# Designing a nanobody against a ferric uptake regulation protein

The target is a ferric uptake regulation protein from the PVC group of bacteria.

Target sequence: MGRLLEESKVRFDEYLRDKNLRRSARRDKVVDAFLRTERHLSIQELYDLVRKKDKDIGYATVARAVGLMTEAGLCREVDFGEGLTRYEHEYGHEHHDHLVCTGCGAFVEIYSPKLERLQAKLVEEHGYVEESHKLNIFGICPKCQKKQK

Starting nanobody, numbered sequentially along the chain: QVQLQESGGGLVQPGGSLRLSCAASGFTSSIVAVGWFRQAPGKEREFVAASIINIPFSNYADSVKGRFTISTDNAKNTVYLQMNSLNSGDTAVYYCAAMLLIGQPLTDPDSYNYWGQGTQVTVSS

Structure prediction before any mutation:
Amino acid sequence: MGRLLEESKVRFDEYLRDKNLRRSARRDKVVDAFLRTERHLSIQELYDLVRKKDKDIGYATVARAVGLMTEAGLCREVDFGEGLTRYEHEYGHEHHDHLVCTGCGAFVEIYSPKLERLQAKLVEEHGYVEESHKLNIFGICPKCQKKQK
Amino acid sequence: QVQLQESGGGLVQPGGSLRLSCAASGFTSSIVAVGWFRQAPGKEREFVAASIINIPFSNYADSVKGRFTISTDNAKNTVYLQMNSLNSGDTAVYYCAAMLLIGQPLTDPDSYNYWGQGTQVTVSS
Repeated sequence: MGRLLEESKVRFDEYLRDKNLRRSARRDKVVDAFLRTERHLSIQELYDLVRKKDKDIGYATVARAVGLMTEAGLCREVDFGEGLTRYEHEYGHEHHDHLVCTGCGAFVEIYSPKLERLQAKLVEEHGYVEESHKLNIFGICPKCQKKQK
Repeated sequence: QVQLQESGGGLVQPGGSLRLSCAASGFTSSIVAVGWFRQAPGKEREFVAASIINIPFSNYADSVKGRFTISTDNAKNTVYLQMNSLNSGDTAVYYCAAMLLIGQPLTDPDSYNYWGQGTQVTVSS
């Protein structure tokens, strides 16, 4: 689980406290599933993902969780002209940095404010206006290190 | 929901080549990784190859490294498996699969959310 994922969950918990809302194990599963995706998802797609791990979850629970995440600033509505509302990450989602395990292919999103500042400094030092960036770090995850040889 | 349909299987002689295709349809924008698995009669489904969408990384089972190549055409929502230097050990039903959640191993079939129906590859000796 990446640092951005933990920060996003903390931000969401802070929002719930500010609104005097209780935590919910099922809502936590929905939030976790959303934060682990990098792509724009509809409520139906998120529902399908969560149901694979919690068969009893209701569509309305997923829809409400997305609404709360939107209010908390974790995601926003987007429209790609399909007639279907999709949701993209909003909080901390300006970066596309990943760790990738070359052993098993597991990959996670990573975030470091220090790294982002260094990247921005390098862009400025060369006189560029940054439009986007992508950083992939390839290595061996702890699980694959234990299986080495 | 995502639908996957494989094609390109068939009968081939040892040393021959085949190219499998997997067409994805439905809400494909949520796919983060794609993979190929295979299952021989009486055996469990085993990992063959996988690729991460928009990250230049592919993972291969040791038994197929150097012989098989996974590739994707995101404009066509299609995943390919080029299989060269085929031998009798490659005879199996081949399945493509799509993964929607990051952080899971590409080599584990439980990591994948959607599966195709399978296409038979038979290498005659």

All structures and binding outcomes here are computed predictions, with nothing measured experimentally.

1. Phe27Trp in CDR1 and Ile52Phe in CDR2 together underperform the starting design in silico. Originally, Phe27 rests against target Glu45 and Ile52 against target Phe107, but the variant cannot be placed reliably on the target. Both changes add bulk, so crowding is plausible at either site. The starting design remains the reference.

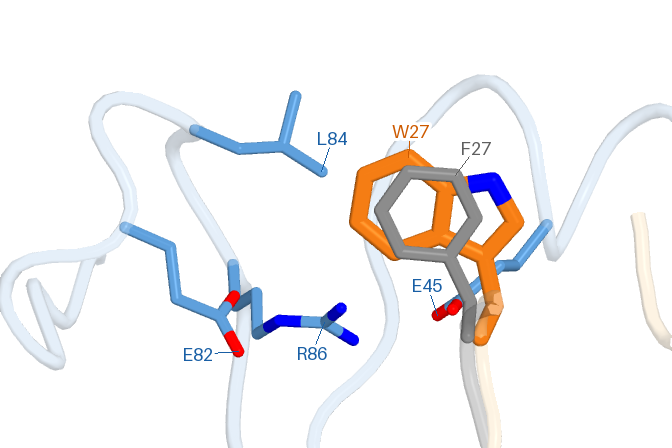
Phe27Trp overlaid on the reference pose near target Glu45, Glu82, Leu84 and Arg86, with the old side chain gray, the new one orange and target residues blue. Each close-up shows one of several predicted models, with close polar atoms joined by dashes; the text goes by what most predictions agree on, which may be fewer bonds.

2. With Ser30Gly in CDR1 and Ile102Asn in CDR3, predicted affinity increases. Position 30 only grazes the target before and after. Asn102 keeps isoleucine's backbone hydrogen bond with target Arg36 and its packing on Arg36 and Phe107, while adding hydrogen bonds to Arg36 and Glu38. An amide plausibly suits these charged neighbors better than a hydrocarbon, though the two changes cannot be credited separately. Both enter the new reference.

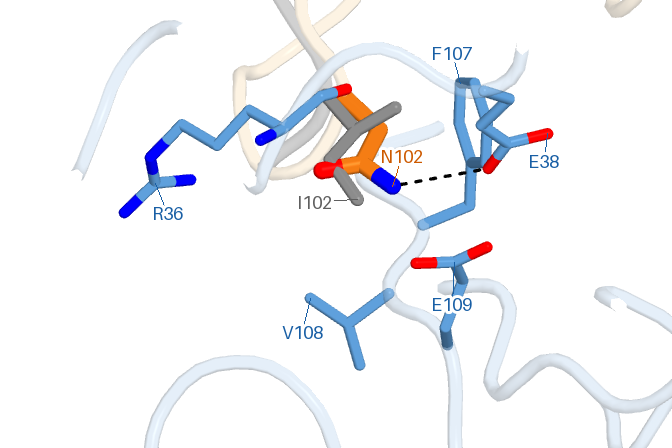
Ile102Asn with target Arg36, Glu38 and Phe107.

3. Ile55Pro, in CDR2, sharply reduces predicted binding. Ile55 lies across the target's strand residues His98, Val100, Asn136 and Phe138, and with proline no dependable binding arrangement emerges. The short ring probably cannot cover this patch, and it may also distort the loop. Isoleucine stays.

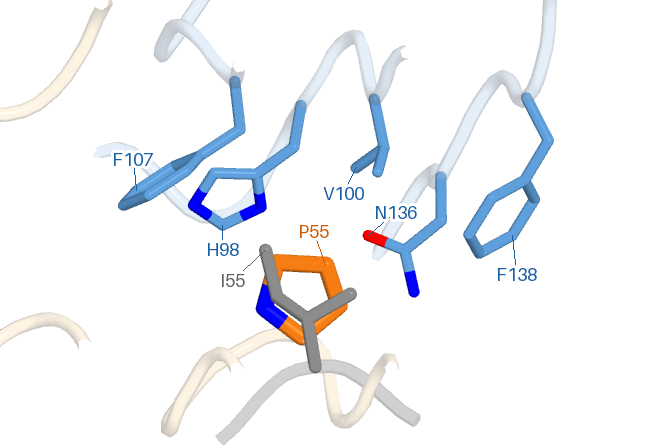
Ile55Pro with target His98, Val100, Asn136 and Phe138.

4. The CDR1 change Val32Thr is predicted to be strongly deleterious. Val32 packs against target Glu38 and Phe107, whereas the threonine variant's placement is uncertain. Threonine has nearly the same shape as valine, so the likely problem is a polar hydroxyl where a methyl group suited the aromatic neighbor. The change is dropped.

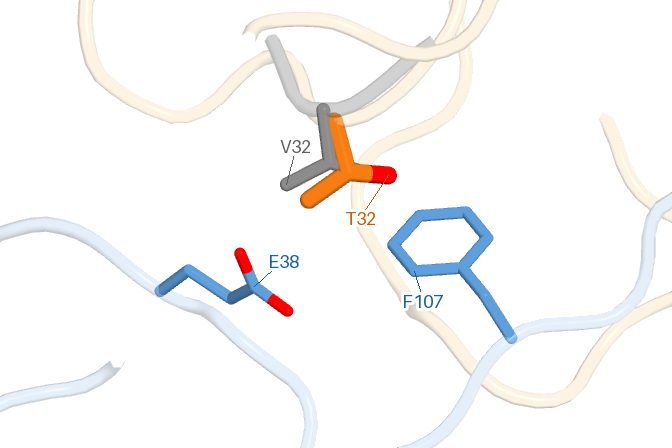
Val32Thr overlaid on the reference pose beside target Glu38 and Phe107.

5. Gln104Glu, in CDR3, outperforms the reference in silico. The glutamine merely brushes target Gly105 and Ala106. Glutamate lies against the target's helical Arg36 and forms a salt bridge with it. That charge pairing seems to outweigh the loss of a backbone hydrogen bond between binder Ser29 and target Arg39. This variant becomes the reference.

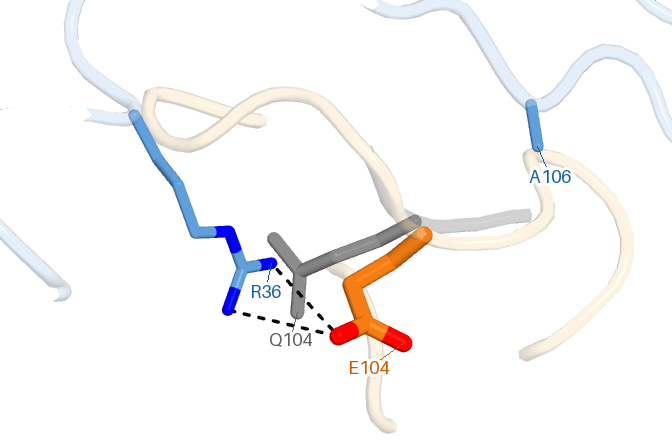
Gln104Glu with target Arg36 and Ala106.

6. Val32Leu greatly increases predicted affinity. Leucine touches the same target residues as valine, Glu38 and Phe107, so new partners do not explain the gain. Taken with the threonine result, it suggests that this CDR1 site favors a nonpolar side chain and that leucine's longer reach fills it better. Leu32 joins the reference.

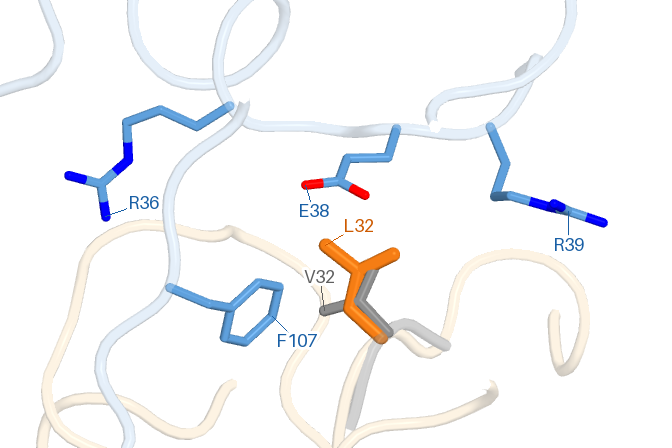
Val32Leu with target Arg36, Glu38, Arg39 and Phe107.

7. Phe57Tyr, in CDR2, leaves predicted binding essentially unchanged. Both rings pack on target Val100, Thr102 and Gly105. Tyrosine adds hydrogen bonds to the backbone of the latter two but loses target Phe138, which binder Pro56 now touches. The new bonds may only repay the cost of taking a hydroxyl out of water. The reference keeps Phe57.

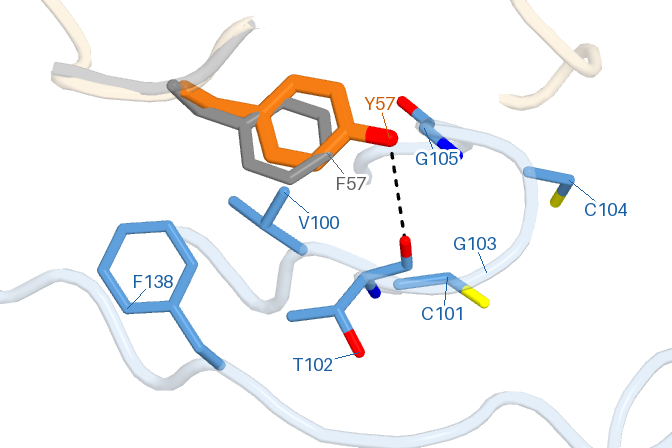
Phe57Tyr with target Val100, Thr102, Gly105 and Phe138.

8. Pairing Phe57Tyr with Met99Leu in CDR3 is predicted to be neutral. Tyr57 again gives up target Phe138 and hydrogen bonds to the target backbone, this time only at Gly105. Leu99 meets target Phe107 as methionine does, although binder Ala33 loses that contact. Either hydrophobic residue appears adequate at position 99, and neither change is kept.

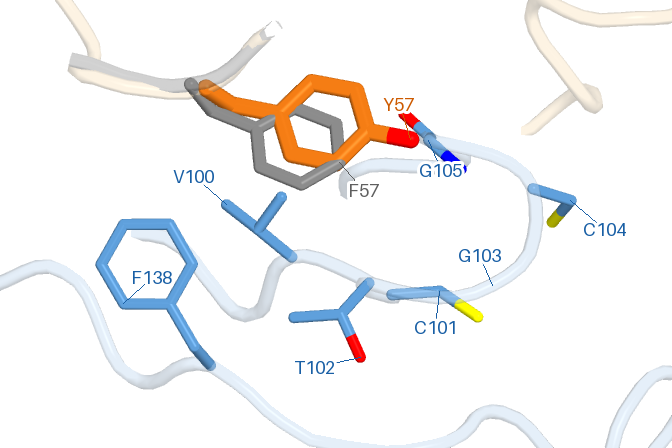
Phe57Tyr with target Val100, Thr102, Gly105 and Phe138.

9. Asn102Glu and Asp110Glu, both in CDR3, together underperform by a wide margin in silico. In the reference, Asn102 hydrogen bonds with target Arg36 and Glu38, while Asp110 hardly reaches target Lys53. The variant yields no trustworthy pose. A new negative charge beside Glu38 is the likelier culprit, but this pair alone cannot establish that. Both changes are discarded.

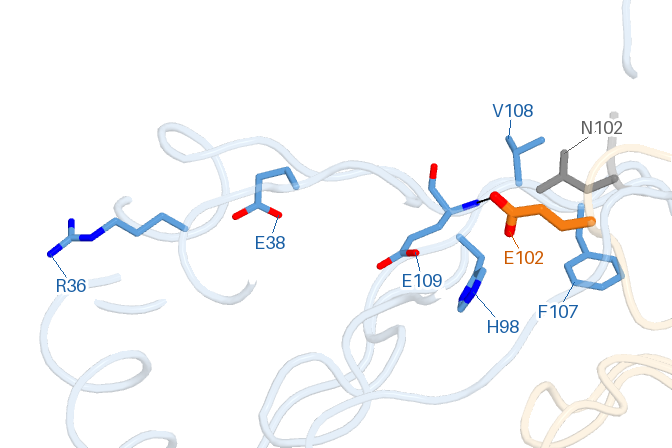
Asn102Glu with target Arg36, Glu38 and Phe107.

10. Asp110Glu alone has little effect on predicted affinity. The glancing contact with target Lys53 becomes a backbone hydrogen bond, to no evident advantage. Since the longer acid is tolerated, Asn102Glu looks responsible for the previous loss. The reference retains Asp110.

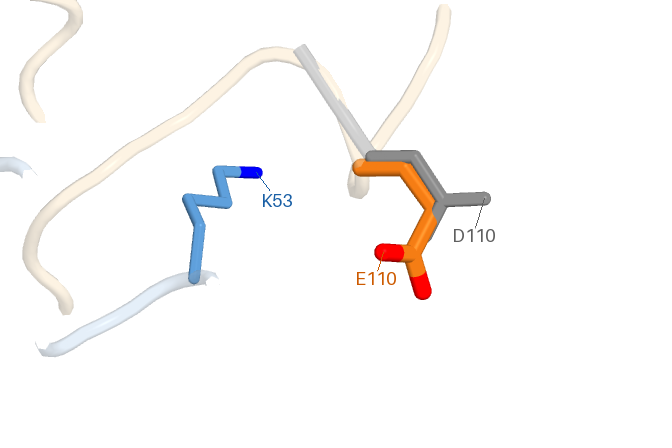
Asp110Glu with target Lys53.

11. For Ile53Val, in CDR2, the prediction is neutral. In the reference, Ile53 has no consistent target partner, and valine only skims target Arg39. Removing one carbon presumably matters little at so loosely engaged a position. The change is not adopted.

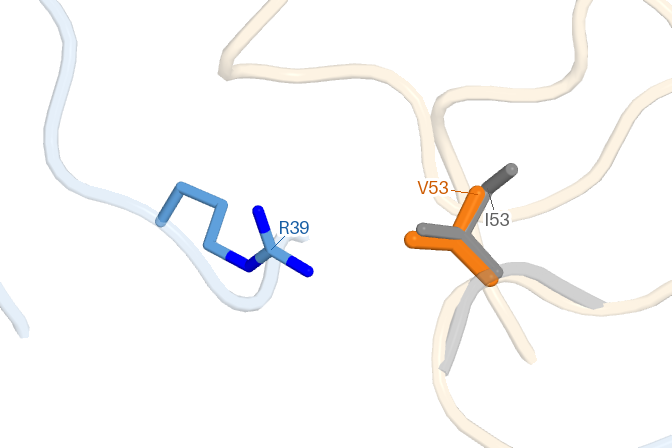
Ile53Val with target Arg39.

12. Predicted binding is greatly reduced by Ala33Arg in CDR1. The binder's small Ala33 sits against target Phe107, and with arginine the complex has no reliable pose. Binder residues 32, 52, 99 and 102 also gather around that ring, probably leaving little room for a long, charged side chain. Alanine stays.

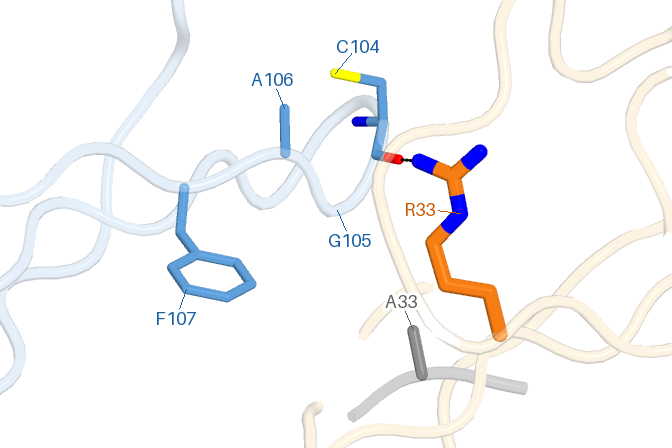
Ala33Arg with target Cys104, Gly105, Ala106 and Phe107.

13. Asp110Trp underperforms the reference in silico. Where aspartate makes only slight contact with target Lys53, tryptophan forms a backbone hydrogen bond, just as the neutral glutamate did. The contacts therefore do not explain the decline. This CDR3 position may prefer an acid near the lysine, or tolerate a bulky ring poorly. The change is dropped.

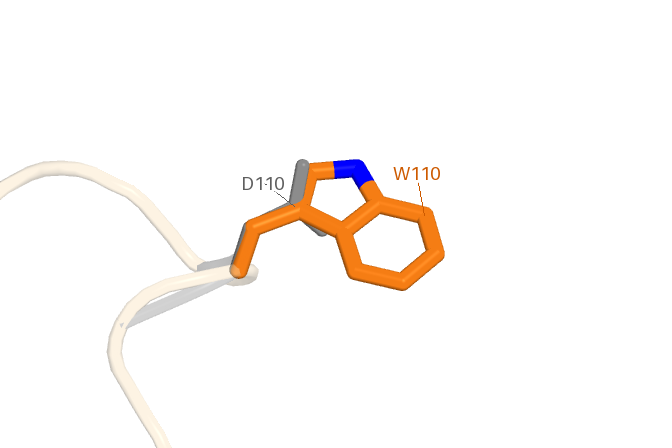
Asp110Trp, with no target residue close enough to be drawn.

14. With Asn113Glu in CDR3, predicted binding is about the same. Both side chains rest on target Leu49, and binder Leu106 picks up a contact with target Phe107. The new charge forms no salt bridge with the target's nearby Lys52 or Lys53, which may be why it brings no benefit. The reference is unchanged.

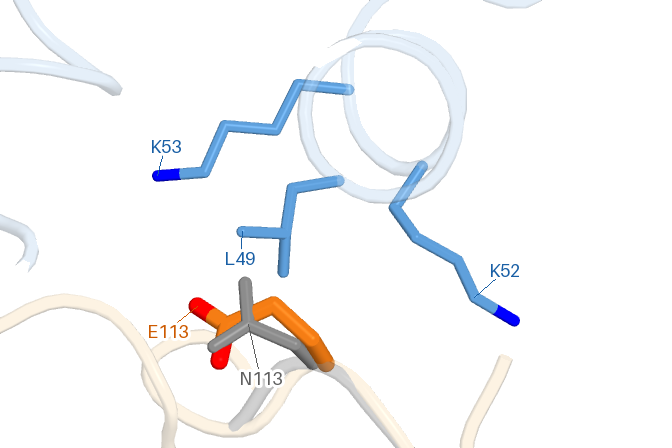
Asn113Glu with target Leu49, Lys52 and Lys53.

15. Asn102Glu on its own causes a large decrease in predicted affinity. Glutamate still packs on target Arg36 and Phe107, and it reaches target Val108 and the backbone of Glu109. However, it loses the backbone-to-backbone bond with Arg36 and replaces the hydrogen bond to target Glu38 with a close approach of like charges. Repulsion would fit the better results with uncharged isoleucine and asparagine. Asn102 stays.

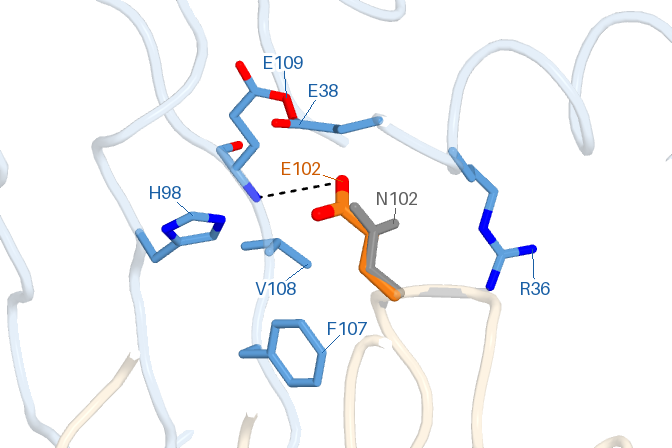
Asn102Glu with target Arg36, Glu38, Phe107, Val108 and Glu109.

16. Phe27Tyr, in CDR1, is predicted to be neutral. Tyrosine preserves phenylalanine's packing on target Leu41 and Glu45 and adds a hydrogen bond to the backbone of target His40. The shared ring seems to do the useful work, and the reference keeps phenylalanine.

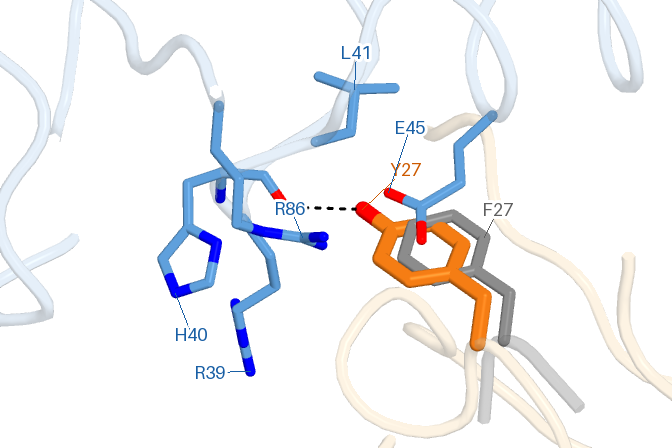
Phe27Tyr with target His40, Leu41 and Glu45.

17. Combining Ser29Asn in CDR1 with Leu100Trp in CDR3 is strongly deleterious in silico. In the reference, Ser29 is only marginally in touch with target Arg39, while Leu100 nestles against the target's helical Leu49. The variant cannot be positioned with confidence. Tryptophan may be too large there, but neither change is tested alone, and neither is kept.

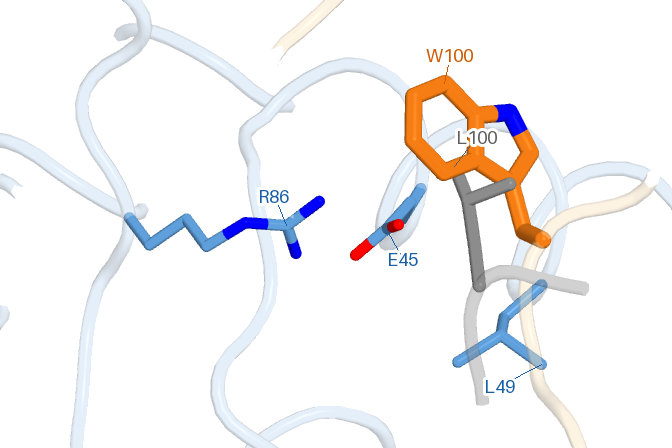
Leu100Trp with target Glu45, Leu49 and Arg86.

18. Predicted affinity decreases with Phe27Asn. Asparagine hydrogen bonds to target Glu45 but gives up the ring's packing on both Glu45 and Leu41. Alongside the neutral tyrosine result, this suggests that covering that surface is worth more than one polar bond. Phe27 stays.

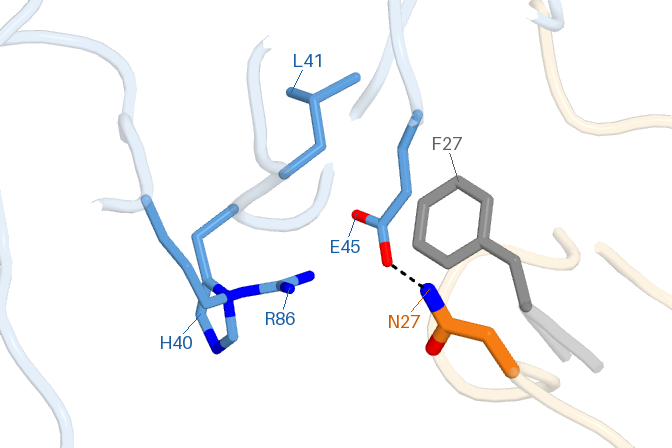
Phe27Asn with target His40, Leu41, Glu45 and Arg86.

The best design overall is variant 6, which carries Ser30Gly, Val32Leu, Ile102Asn and Gln104Glu. It far outperforms the starting nanobody in silico, and its interface is predicted with confidence.

Final sequence: QVQLQESGGGLVQPGGSLRLSCAASGFTSGILAVGWFRQAPGKEREFVAASIINIPFSNYADSVKGRFTISTDNAKNTVYLQMNSLNSGDTAVYYCAAMLLNGEPLTDPDSYNYWGQGTQVTVSS

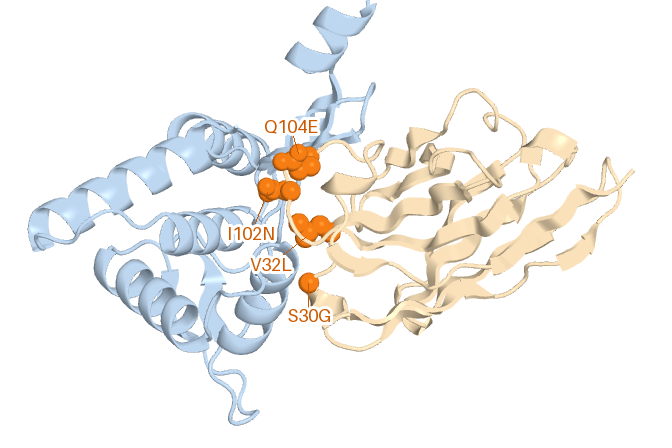
The final complex, with the target pale blue, the binder pale orange and side chains that differ from the start shown as orange spheres.

The predictions favor a close, mostly nonpolar fit around target Phe107. Leucine is the best residue tried at binder position 32, supported by a small Ala33, Ile52 and either methionine or leucine at 99. Beside that cluster, they favor a neutral amide at binder position 102, bonding to target Arg36 and Glu38, and glutamate at 104, pairing with Arg36. The CDR3 backbone holds this region through hydrogen bonds from binder Asn102, Gly103 and Leu106 to target Arg36, Phe107 and Cys104, respectively.

On the target's strands around Val100 and Phe138, the modelled interface is well served by binder Ile55 and either phenylalanine or tyrosine at 57. Either ring also suits binder position 27, against target Leu41 and Glu45, while binder Leu100 covers target Leu49. Modest substitutions at binder positions 53, 110 and 113 make little predicted difference.

The predictions argue against threonine at binder position 32, arginine at 33, proline at 55, glutamate at 102, asparagine at 27 and tryptophan at 110. Larger aromatics at 27, 52 and 100 are suspect too, though they were tried only in pairs of changes. Extra hydrogen bonds alone often bring no predicted gain, whereas a better nonpolar fit and a well-placed opposite charge both appear to help.